A methionine on the helix of the target stands at the middle of this binding site, with more methionines around it, all flexible and oily. The target is the archaeal nascent polypeptide-associated complex protein, and the binder is a 65-residue minibinder with three helices. Every structure and binding outcome here comes from a model, not from a measurement.

Target: MIPGINPKQMEKVMKQMGMKQEPLEAKEVIIKQEDKELIIRNPEIMKVNMMGQETLQITGQLEEKESINEEDISLIEKETNASREDAIKALKENDNEVASAIISLKE

Starting binder: MRSRAFRKLGRFAAEQLRLAQEAEPRGEEEARELRRLIRMSRIILGRMAAFPELVERRLAELARQ

In silico complex, binder last:
Amino acid sequence: MIPGINPKQMEKVMKQMGMKQEPLEAKEVIIKQEDKELIIRNPEIMKVNMMGQETLQITGQLEEKESINEEDISLIEKETNASREDAIKALKENDNEVASAIISLKE
Amino acid sequence: MRSRAFRKLGRFAAEQLRLAQEAEPRGEEEARELRRLIRMSRIILGRMAAFPELVERRLAELARQ
């Protein structure tokens, strides 16, 4: 037993605070941001309810999905006259493949 | 601006989290207990950070028992 830890007291606090927890099974968590996606693979997710307020506690290695190449964005802009935003969208929709993204924008 | 009870709870949970994370378990049972303590500590700290007024309300209710 490590000095100073008190799991029994912590469990009592959890009960007194009325915290109900339920694990959620998931293969991944994806956080979609404006120009990138973050991912946690094999996450530990705990759904916690306290006095009617429900939240998710997510633990795991936060990773950035493959970043979009700035050179690819510029090439698409030049070849299609698309905006930066549209070039990025086209790359995401085409698995970051430049040729496919250009073709999709020209159709 | 947080109550004394709120600050005591936070100090307790934070200390328990640090001690449990620094620990080297001597066996599987101890490792399981440490992981459980880490989980509980993170839940309390997370609720205090996300919903401090809700936590304060509950603490006030407990004090009136």

Each step mutates the baseline, the best design so far. Mutations are always in the binder, and the residues they contact are always the target's.

## Step 1

Problem: Leu9Glu, Met40Lys, Arg42His and Val55Ala come together. Met40 packs on the target's Met10, Glu11 and Met14, and Val55 on Met17 and Met50. Leu9 grazes Val13, and Arg42 grazes Gln57. Would I regret ordering this variant?

Solution: Probably; predicted binding is far worse, and the baseline stays. No reliable pose emerges, so new contacts are unknown. A charged lysine among methionines is one plausible cause.

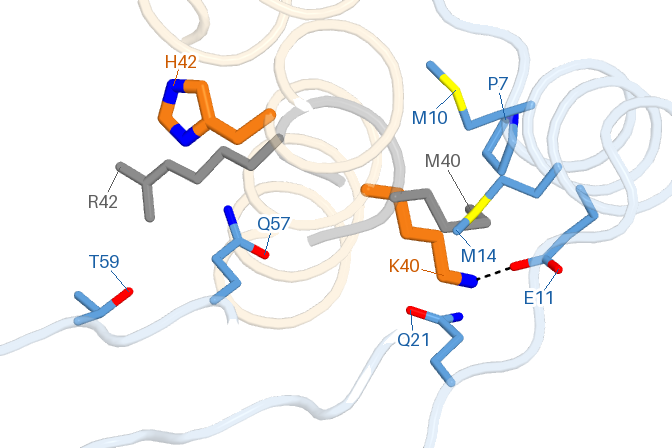
Met40Lys and Arg42His with the target's Met10, Met14 and Gln57; old side chains are gray, new ones orange and target residues blue. Throughout, dashed lines are the polar contacts of just the one model drawn; a bond that most other predictions lack is treated as absent in the text.

## Step 2

Problem: The mutations are Gln16Glu, Ala23Met, Glu24Met and Val55Tyr. Gln16 hydrogen-bonds to the target's backbone at Gly4 and Asn6. Ala23 touches Ile2, Val55 touches Met17 and Met50, and Glu24 has no steady partner. If built, would this beat the baseline?

Solution: Probably not; it is predicted to fall far short and cannot be placed with confidence. Glutamate lacks glutamine's ability to donate hydrogen bonds, and tyrosine may crowd position 55.

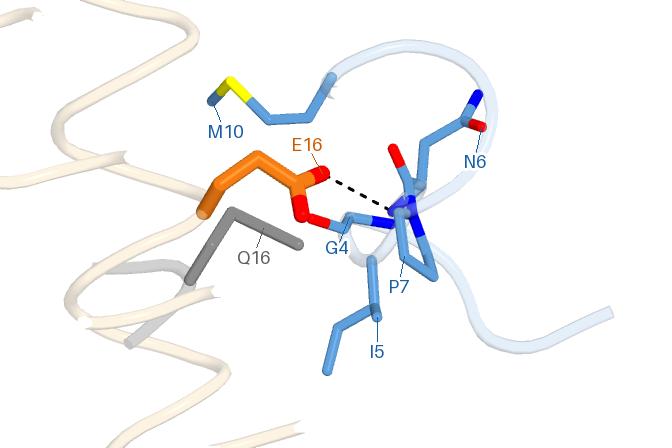
Gln16Glu with the target's Gly4, Ile5, Asn6 and Met10.

## Step 3

Problem: Ala13 brushes the target's Met10, Ile43 packs on Met14 and Val48, and Phe51 lies against Gln53 and Thr55. What do Ala13Pro, Ile43Val and Phe51His do to affinity?

Solution: They lower predicted affinity, so the starting design stays. The pose is too uncertain for contacts to explain the loss.

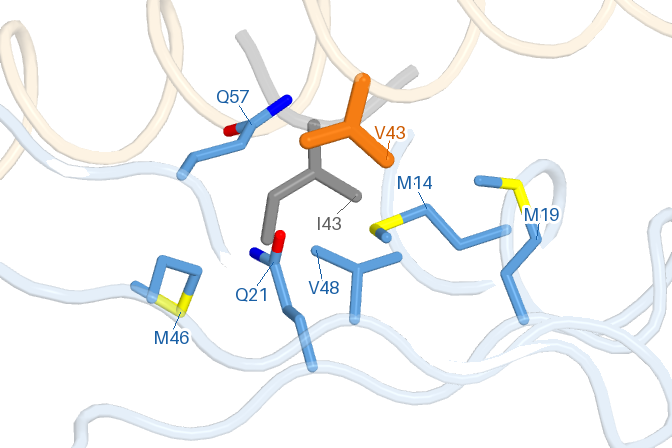
Ile43Val with the target's Met14, Met46, Val48 and Gln57.

## Step 4

Problem: Ala13Pro and Ile43Val return, now with Arg47Gln. Arg47 packs on the target's Met19 and Gln53 and hydrogen-bonds to Thr55 and the Gln53 backbone. Is this set favourable or unfavourable for binding?

Solution: Strongly favourable in the prediction, and all three mutations enter the baseline. Gln47 packs on Met19, Val48 and Met50 and hydrogen-bonds to Thr55 and Gln57. Pro13 rests on Met10, while Val43 keeps its packing and adds a backbone hydrogen bond to Gln57. A shorter, neutral amide may suit this part-oily, part-polar strand surface better than arginine. The contrast with step 3 points to Gln47, but position 51 also differs.

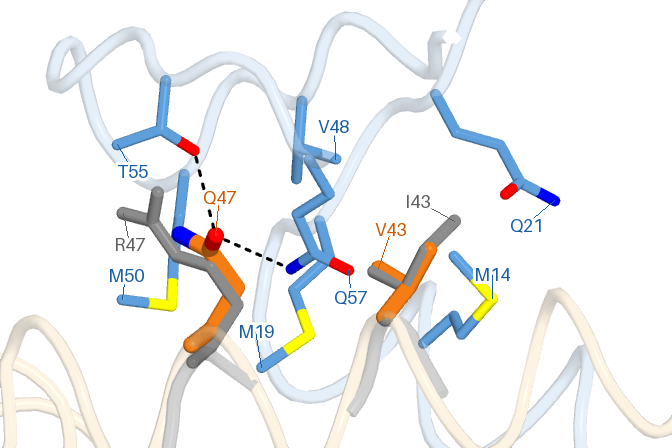
Arg47Gln and Ile43Val with the target's Met19, Val48, Thr55 and Gln57.

## Step 5

Problem: Arg42 skims the target's Gln57 and Thr59, Ile44 packs on Met10, Val13, Met14 and Met19, and Val55 meets Met50. True or false: Arg42Lys, Ile44Pro and Val55Ile would boost affinity?

Solution: False; computed affinity drops sharply, no dependable pose appears, and the baseline holds. Proline lacks a backbone NH and may distort the binder's second helix at a central contact.

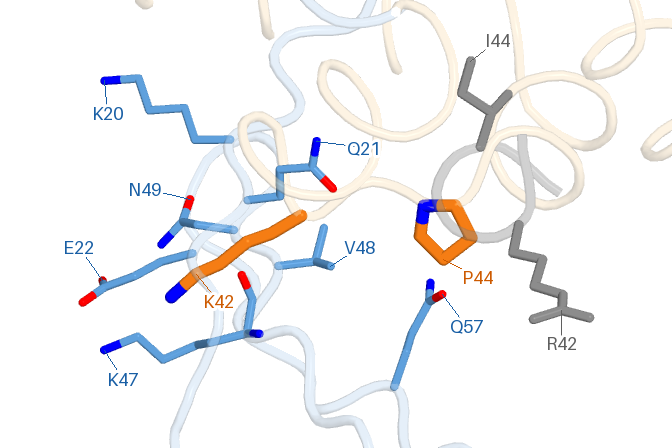
Ile44Pro and Arg42Lys, laid onto the earlier design's pose, with the target's Gln21, Val48 and Gln57.

## Step 6

Problem: Take Ala23Lys, Ile44Val, Ala50Val and Phe51His. Ala23 touches the target's Ile2, Ile44 covers Met10, Val13, Met14 and Met19, and Phe51 meets Gln53 and Thr55. Ala50 has no steady contact. Is this an order I would regret?

Solution: No, predicted binding improves, and all four are carried forward. Lys23 keeps Ile2 and hydrogen-bonds to the Pro3 backbone. Val44 gives up Met10 but holds the other three, His51 packs on Thr55, and Val50 just reaches it. The new hydrogen bond may help, though no mutation is isolated. Phe51His, also present in step 3, is evidently acceptable here.

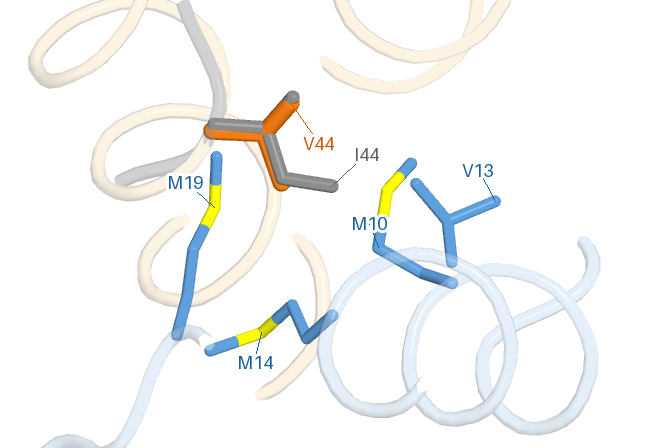
Ile44Val with the target's Met10, Val13, Met14 and Met19.

## Step 7

Problem: Met40 now spans the target's Pro7, Met10, Glu11 and Met14. Leu59 packs on Met17, and Leu62 on Gln16. Would a variant with Met40Leu, Leu59Asn and Leu62Glu outdo the baseline?

Solution: Probably not; modelled binding is much weaker, and the variant is dropped. Leu40 retains only Met10 and Met14, while Asn59 and Glu62 make no steady contact. Shorter reach at 40 and lost hydrophobic cover on the third helix could both contribute.

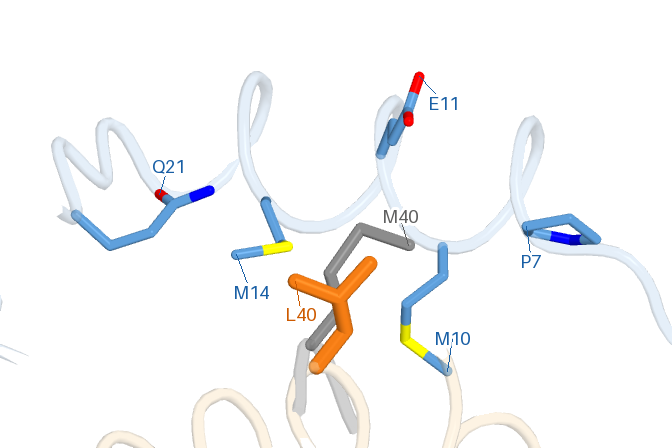
Met40Leu with the target's Pro7, Met10, Glu11 and Met14.

## Step 8

Problem: Leu9 packs on the target's Met17, and Phe12 on Gln9, Met10 and Val13. Arg42 has a backbone hydrogen bond to Gln57, and Glu61 grazes Met51. How do Leu9Pro, Phe12Tyr, Arg42Lys and Glu61Asp affect affinity?

Solution: They are predicted to lower it greatly, so the baseline stands. Without a trustworthy pose the cause is uncertain, but a second proline may disrupt the binder's first helix.

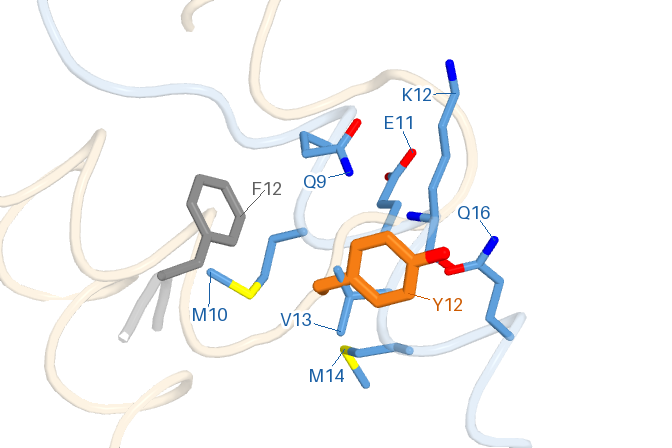
Phe12Tyr, laid onto the earlier design's pose, with the target's Gln9, Met10 and Val13.

## Step 9

Problem: Pro13 rests on the target's Met10, and Met40 spans Pro7, Met10, Glu11 and Met14. Arg42 bonds to Gln57, and Glu61 brushes Met51. Are Pro13Ile, Met40Phe, Arg42His and Glu61Met favourable or unfavourable?

Solution: Very unfavourable, the model predicts, and none is kept. Phe40 gains Gln21 but loses Pro7 and Glu11, and His42 only skims Gln57. Ile13 and Met61 keep the old partners. A rigid ring may fit the target's helix less well than flexible methionine.

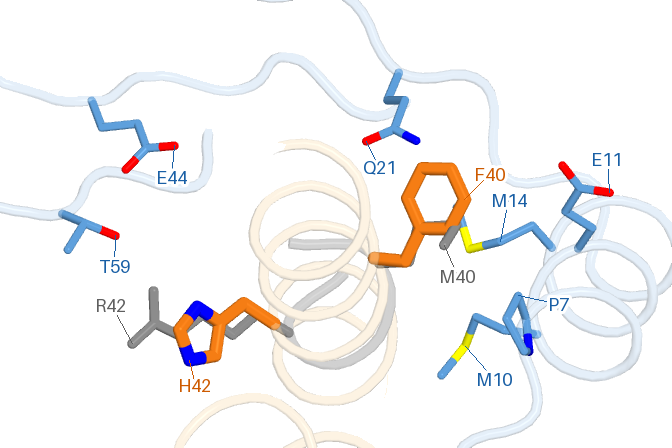
Met40Phe and Arg42His with the target's Pro7, Met10, Met14 and Gln21.

## Step 10

Problem: Arg36 forms a salt bridge with the target's Glu11, Leu37 packs on Ile5, Pro7 and Met10, and Gly46 hardly touches Gln57. True or false: Arg36Lys, Leu37Asp and Gly46Arg would raise affinity?

Solution: False; expected affinity falls steeply, leaving the baseline in place. Lys36 keeps the salt bridge, and Arg46 packs on Gln57 and hydrogen-bonds to Thr59. Asp37, however, only grazes leucine's former partners. A short, charged side chain on that oily patch is the likeliest culprit.

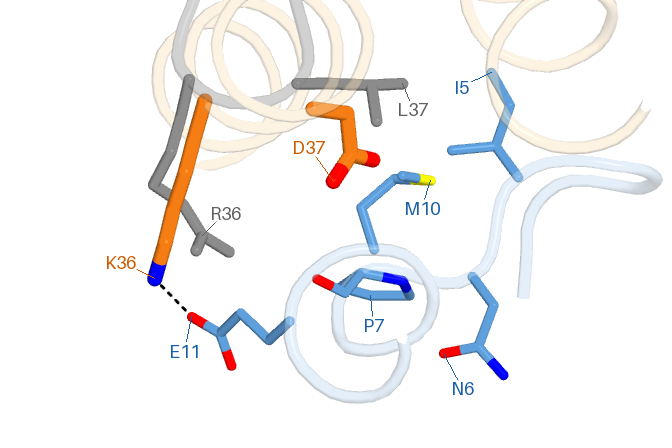
Leu37Asp and Arg36Lys with the target's Ile5, Pro7, Met10 and Glu11.

## Step 11

Problem: Consider Pro13Ala, Ser41Ala and Val50Arg. Pro13 packs on the target's Met10, Ser41 brushes it, and Val50 brushes Thr55. Would I be sorry to have ordered this?

Solution: Probably; predicted binding gets worse, and the baseline remains. Arg50 packs on Thr55, but both alanines scarcely reach Met10, and the binder's Leu9 loses Met17. Proline may help seat the first helix against the target.

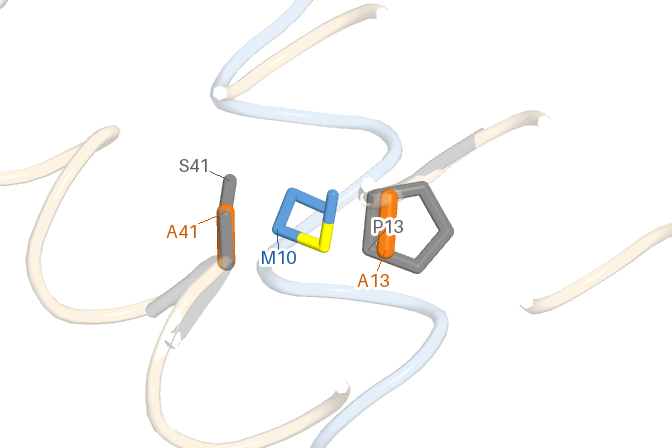
Pro13Ala and Ser41Ala with the target's Met10.

## Step 12

Problem: Phe12 covers the target's Gln9, Met10 and Val13, Met40 covers Pro7, Met10, Glu11 and Met14, and Gly46 skims Gln57. Gln47 packs on Met19 and Val48 and hydrogen-bonds to Thr55 and Gln57. Would Phe12Met, Met40Phe, Gly46Thr and Gln47His beat the baseline?

Solution: Probably not; the variant is predicted to lag far behind and is set aside. His47 still packs but makes neither hydrogen bond. Phe40 again trades Pro7 for Gln21, Met12 loses Val13, and Thr46 adds little. The binder's Val44 also loses Met14 and Met19, suggesting a poorer fit at the centre.

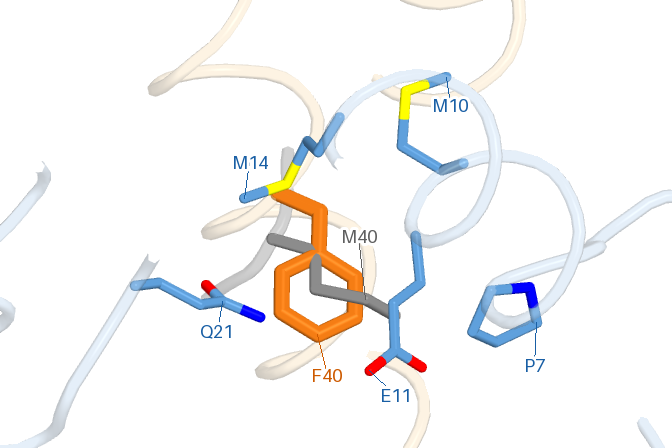
Met40Phe with the target's Pro7, Met10, Met14 and Gln21.

## Step 13

Problem: Phe12 packs on the target's Gln9, Met10 and Val13. Gln16 bonds to the backbone at Gly4 and Asn6, and Lys23 touches Ile2 and bonds to the Pro3 backbone. What do Phe12Leu, Gln16Arg and Lys23Tyr do to affinity?

Solution: Nothing meaningful; predicted affinity holds steady, and the baseline is retained. Leu12 keeps Gln9 and Met10, Arg16 hydrogen-bonds to Gln9 and the Gly4 backbone, and Tyr23 packs on Ile2 and Ile5. Gains appear to offset losses. Unlike glutamate in step 2, arginine still donates hydrogen bonds.

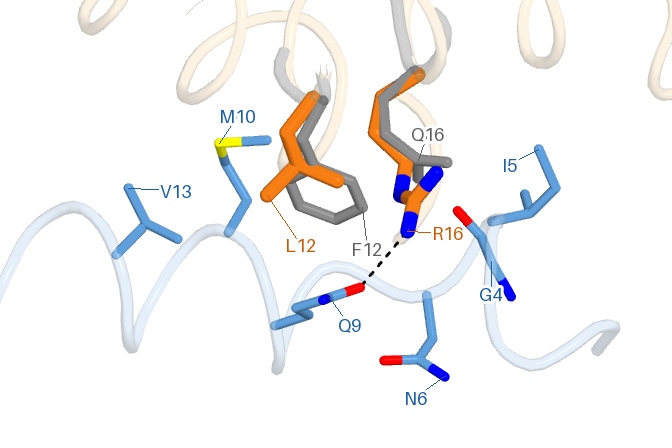
Gln16Arg and Phe12Leu with the target's Gly4, Asn6, Gln9 and Met10.

## Step 14

Problem: Leu37 sits on the target's Ile5, Pro7 and Met10, and Val55 on Met17 and Met50. Arg39 packs on Met46 and forms a salt bridge with Glu44. Do Leu37His, Arg39Lys and Val55Pro favour or disfavour binding?

Solution: They strongly disfavour it in the model and are discarded. His37 still packs, but Lys39 loses the salt bridge and Pro55 has no steady partner. The binder's Arg36 also loses its bridge to Glu11. Weaker charge pairing and lost methionine packing probably add up.

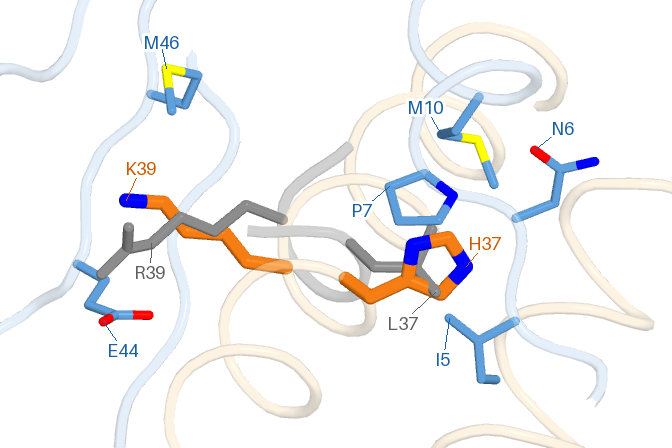
Leu37His and Arg39Lys with the target's Ile5, Pro7, Glu44 and Met46.

## Step 15

Problem: Leu9 packs on the target's Met17, Phe12 meets Gln9, Met10 and Val13, and Val50 grazes Thr55. True or false: Leu9Ser, Phe12Tyr and Val50Ala would boost affinity?

Solution: False; predicted affinity goes down, and the baseline stays. Ser9 and Ala50 lose contact, and Tyr12 misses Val13. Small, polar serine probably cannot replace leucine against Met17.

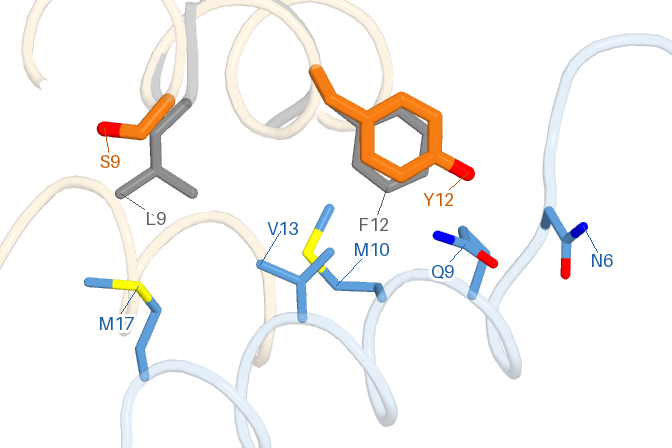
Phe12Tyr and Leu9Ser with the target's Met10, Val13 and Met17.

## Step 16

Problem: The mutations are Phe6Tyr, Pro13Ala, Val44Met and Gly46Arg. Phe6 has no steady contact, Pro13 rests on the target's Met10, Val44 packs on Val13, Met14 and Met19, and Gly46 skims Gln57. Would I regret this order?

Solution: Probably; computed binding worsens, and the baseline holds. Tyr6 stays out of contact, Met44 keeps valine's partners, and Arg46 packs on Gln57. Ala13 loosens on Met10, and the binder's Lys23 loses its bond to Pro3. Both also happen in step 11, which casts suspicion on Pro13Ala without isolating it.

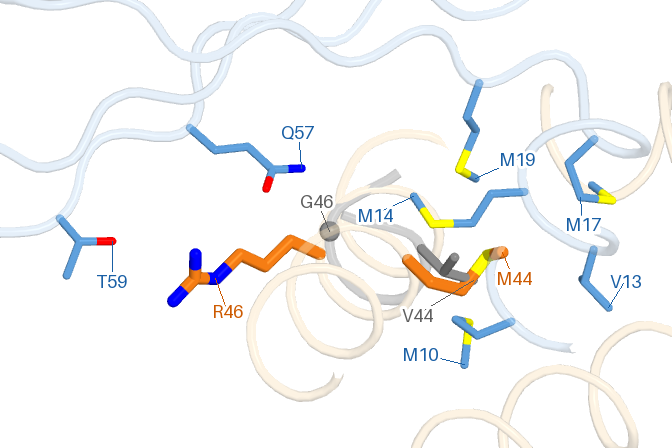
Val44Met and Gly46Arg with the target's Val13, Met14, Met19 and Gln57.

## What the target wants

The best design comes from step 6 and carries Ala13Pro, Ala23Lys, Ile43Val, Ile44Val, Arg47Gln, Ala50Val and Phe51His. Its interface is modelled with confidence, and it is predicted to bind far better than the start.

Final binder: MRSRAFRKLGRFPAEQLRLAQEKEPRGEEEARELRRLIRMSRVVLGQMAVHPELVERRLAELARQ

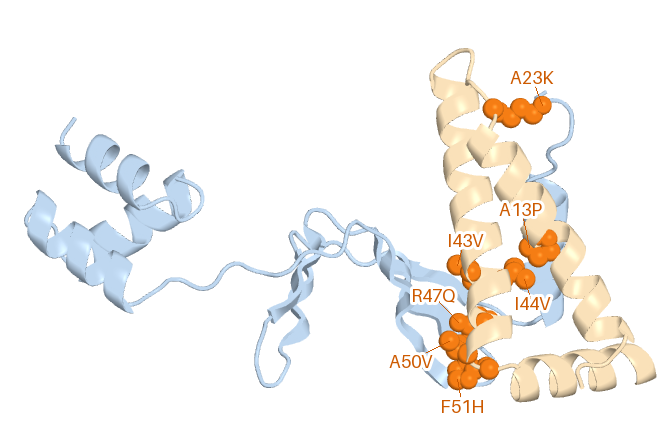
The whole final complex, with the target pale blue, the binder pale orange and side chains that differ from the start as orange spheres.

The predictions favor hydrophobic side chains of the right size over the target's methionines. The binder's Leu37 and flexible Met40 cover the region around the target's Pro7 and Met10, with Phe12 and Pro13 alongside. Its compact Val43 and Val44 meet Met14, and its Leu9, Val55 and Leu59 gather on Met17.

Around this core, the models favor specific polar partners: the binder's Gln47 for the target's Thr55 and Gln57, a hydrogen-bond donor at 16 for the backbone near Gly4, and positive charges at 36 and 39 for Glu11 and Glu44. Arginine holds the Glu44 bridge where lysine does not. Positions 12, 16 and 23 show some latitude.

Because mutations come in groups, the warnings are inferences. The predictions argue against replacing the binder's Met40, Val55 or Pro13, against polar residues at 9, 37 and 59, and against proline at 9, 44 or 55.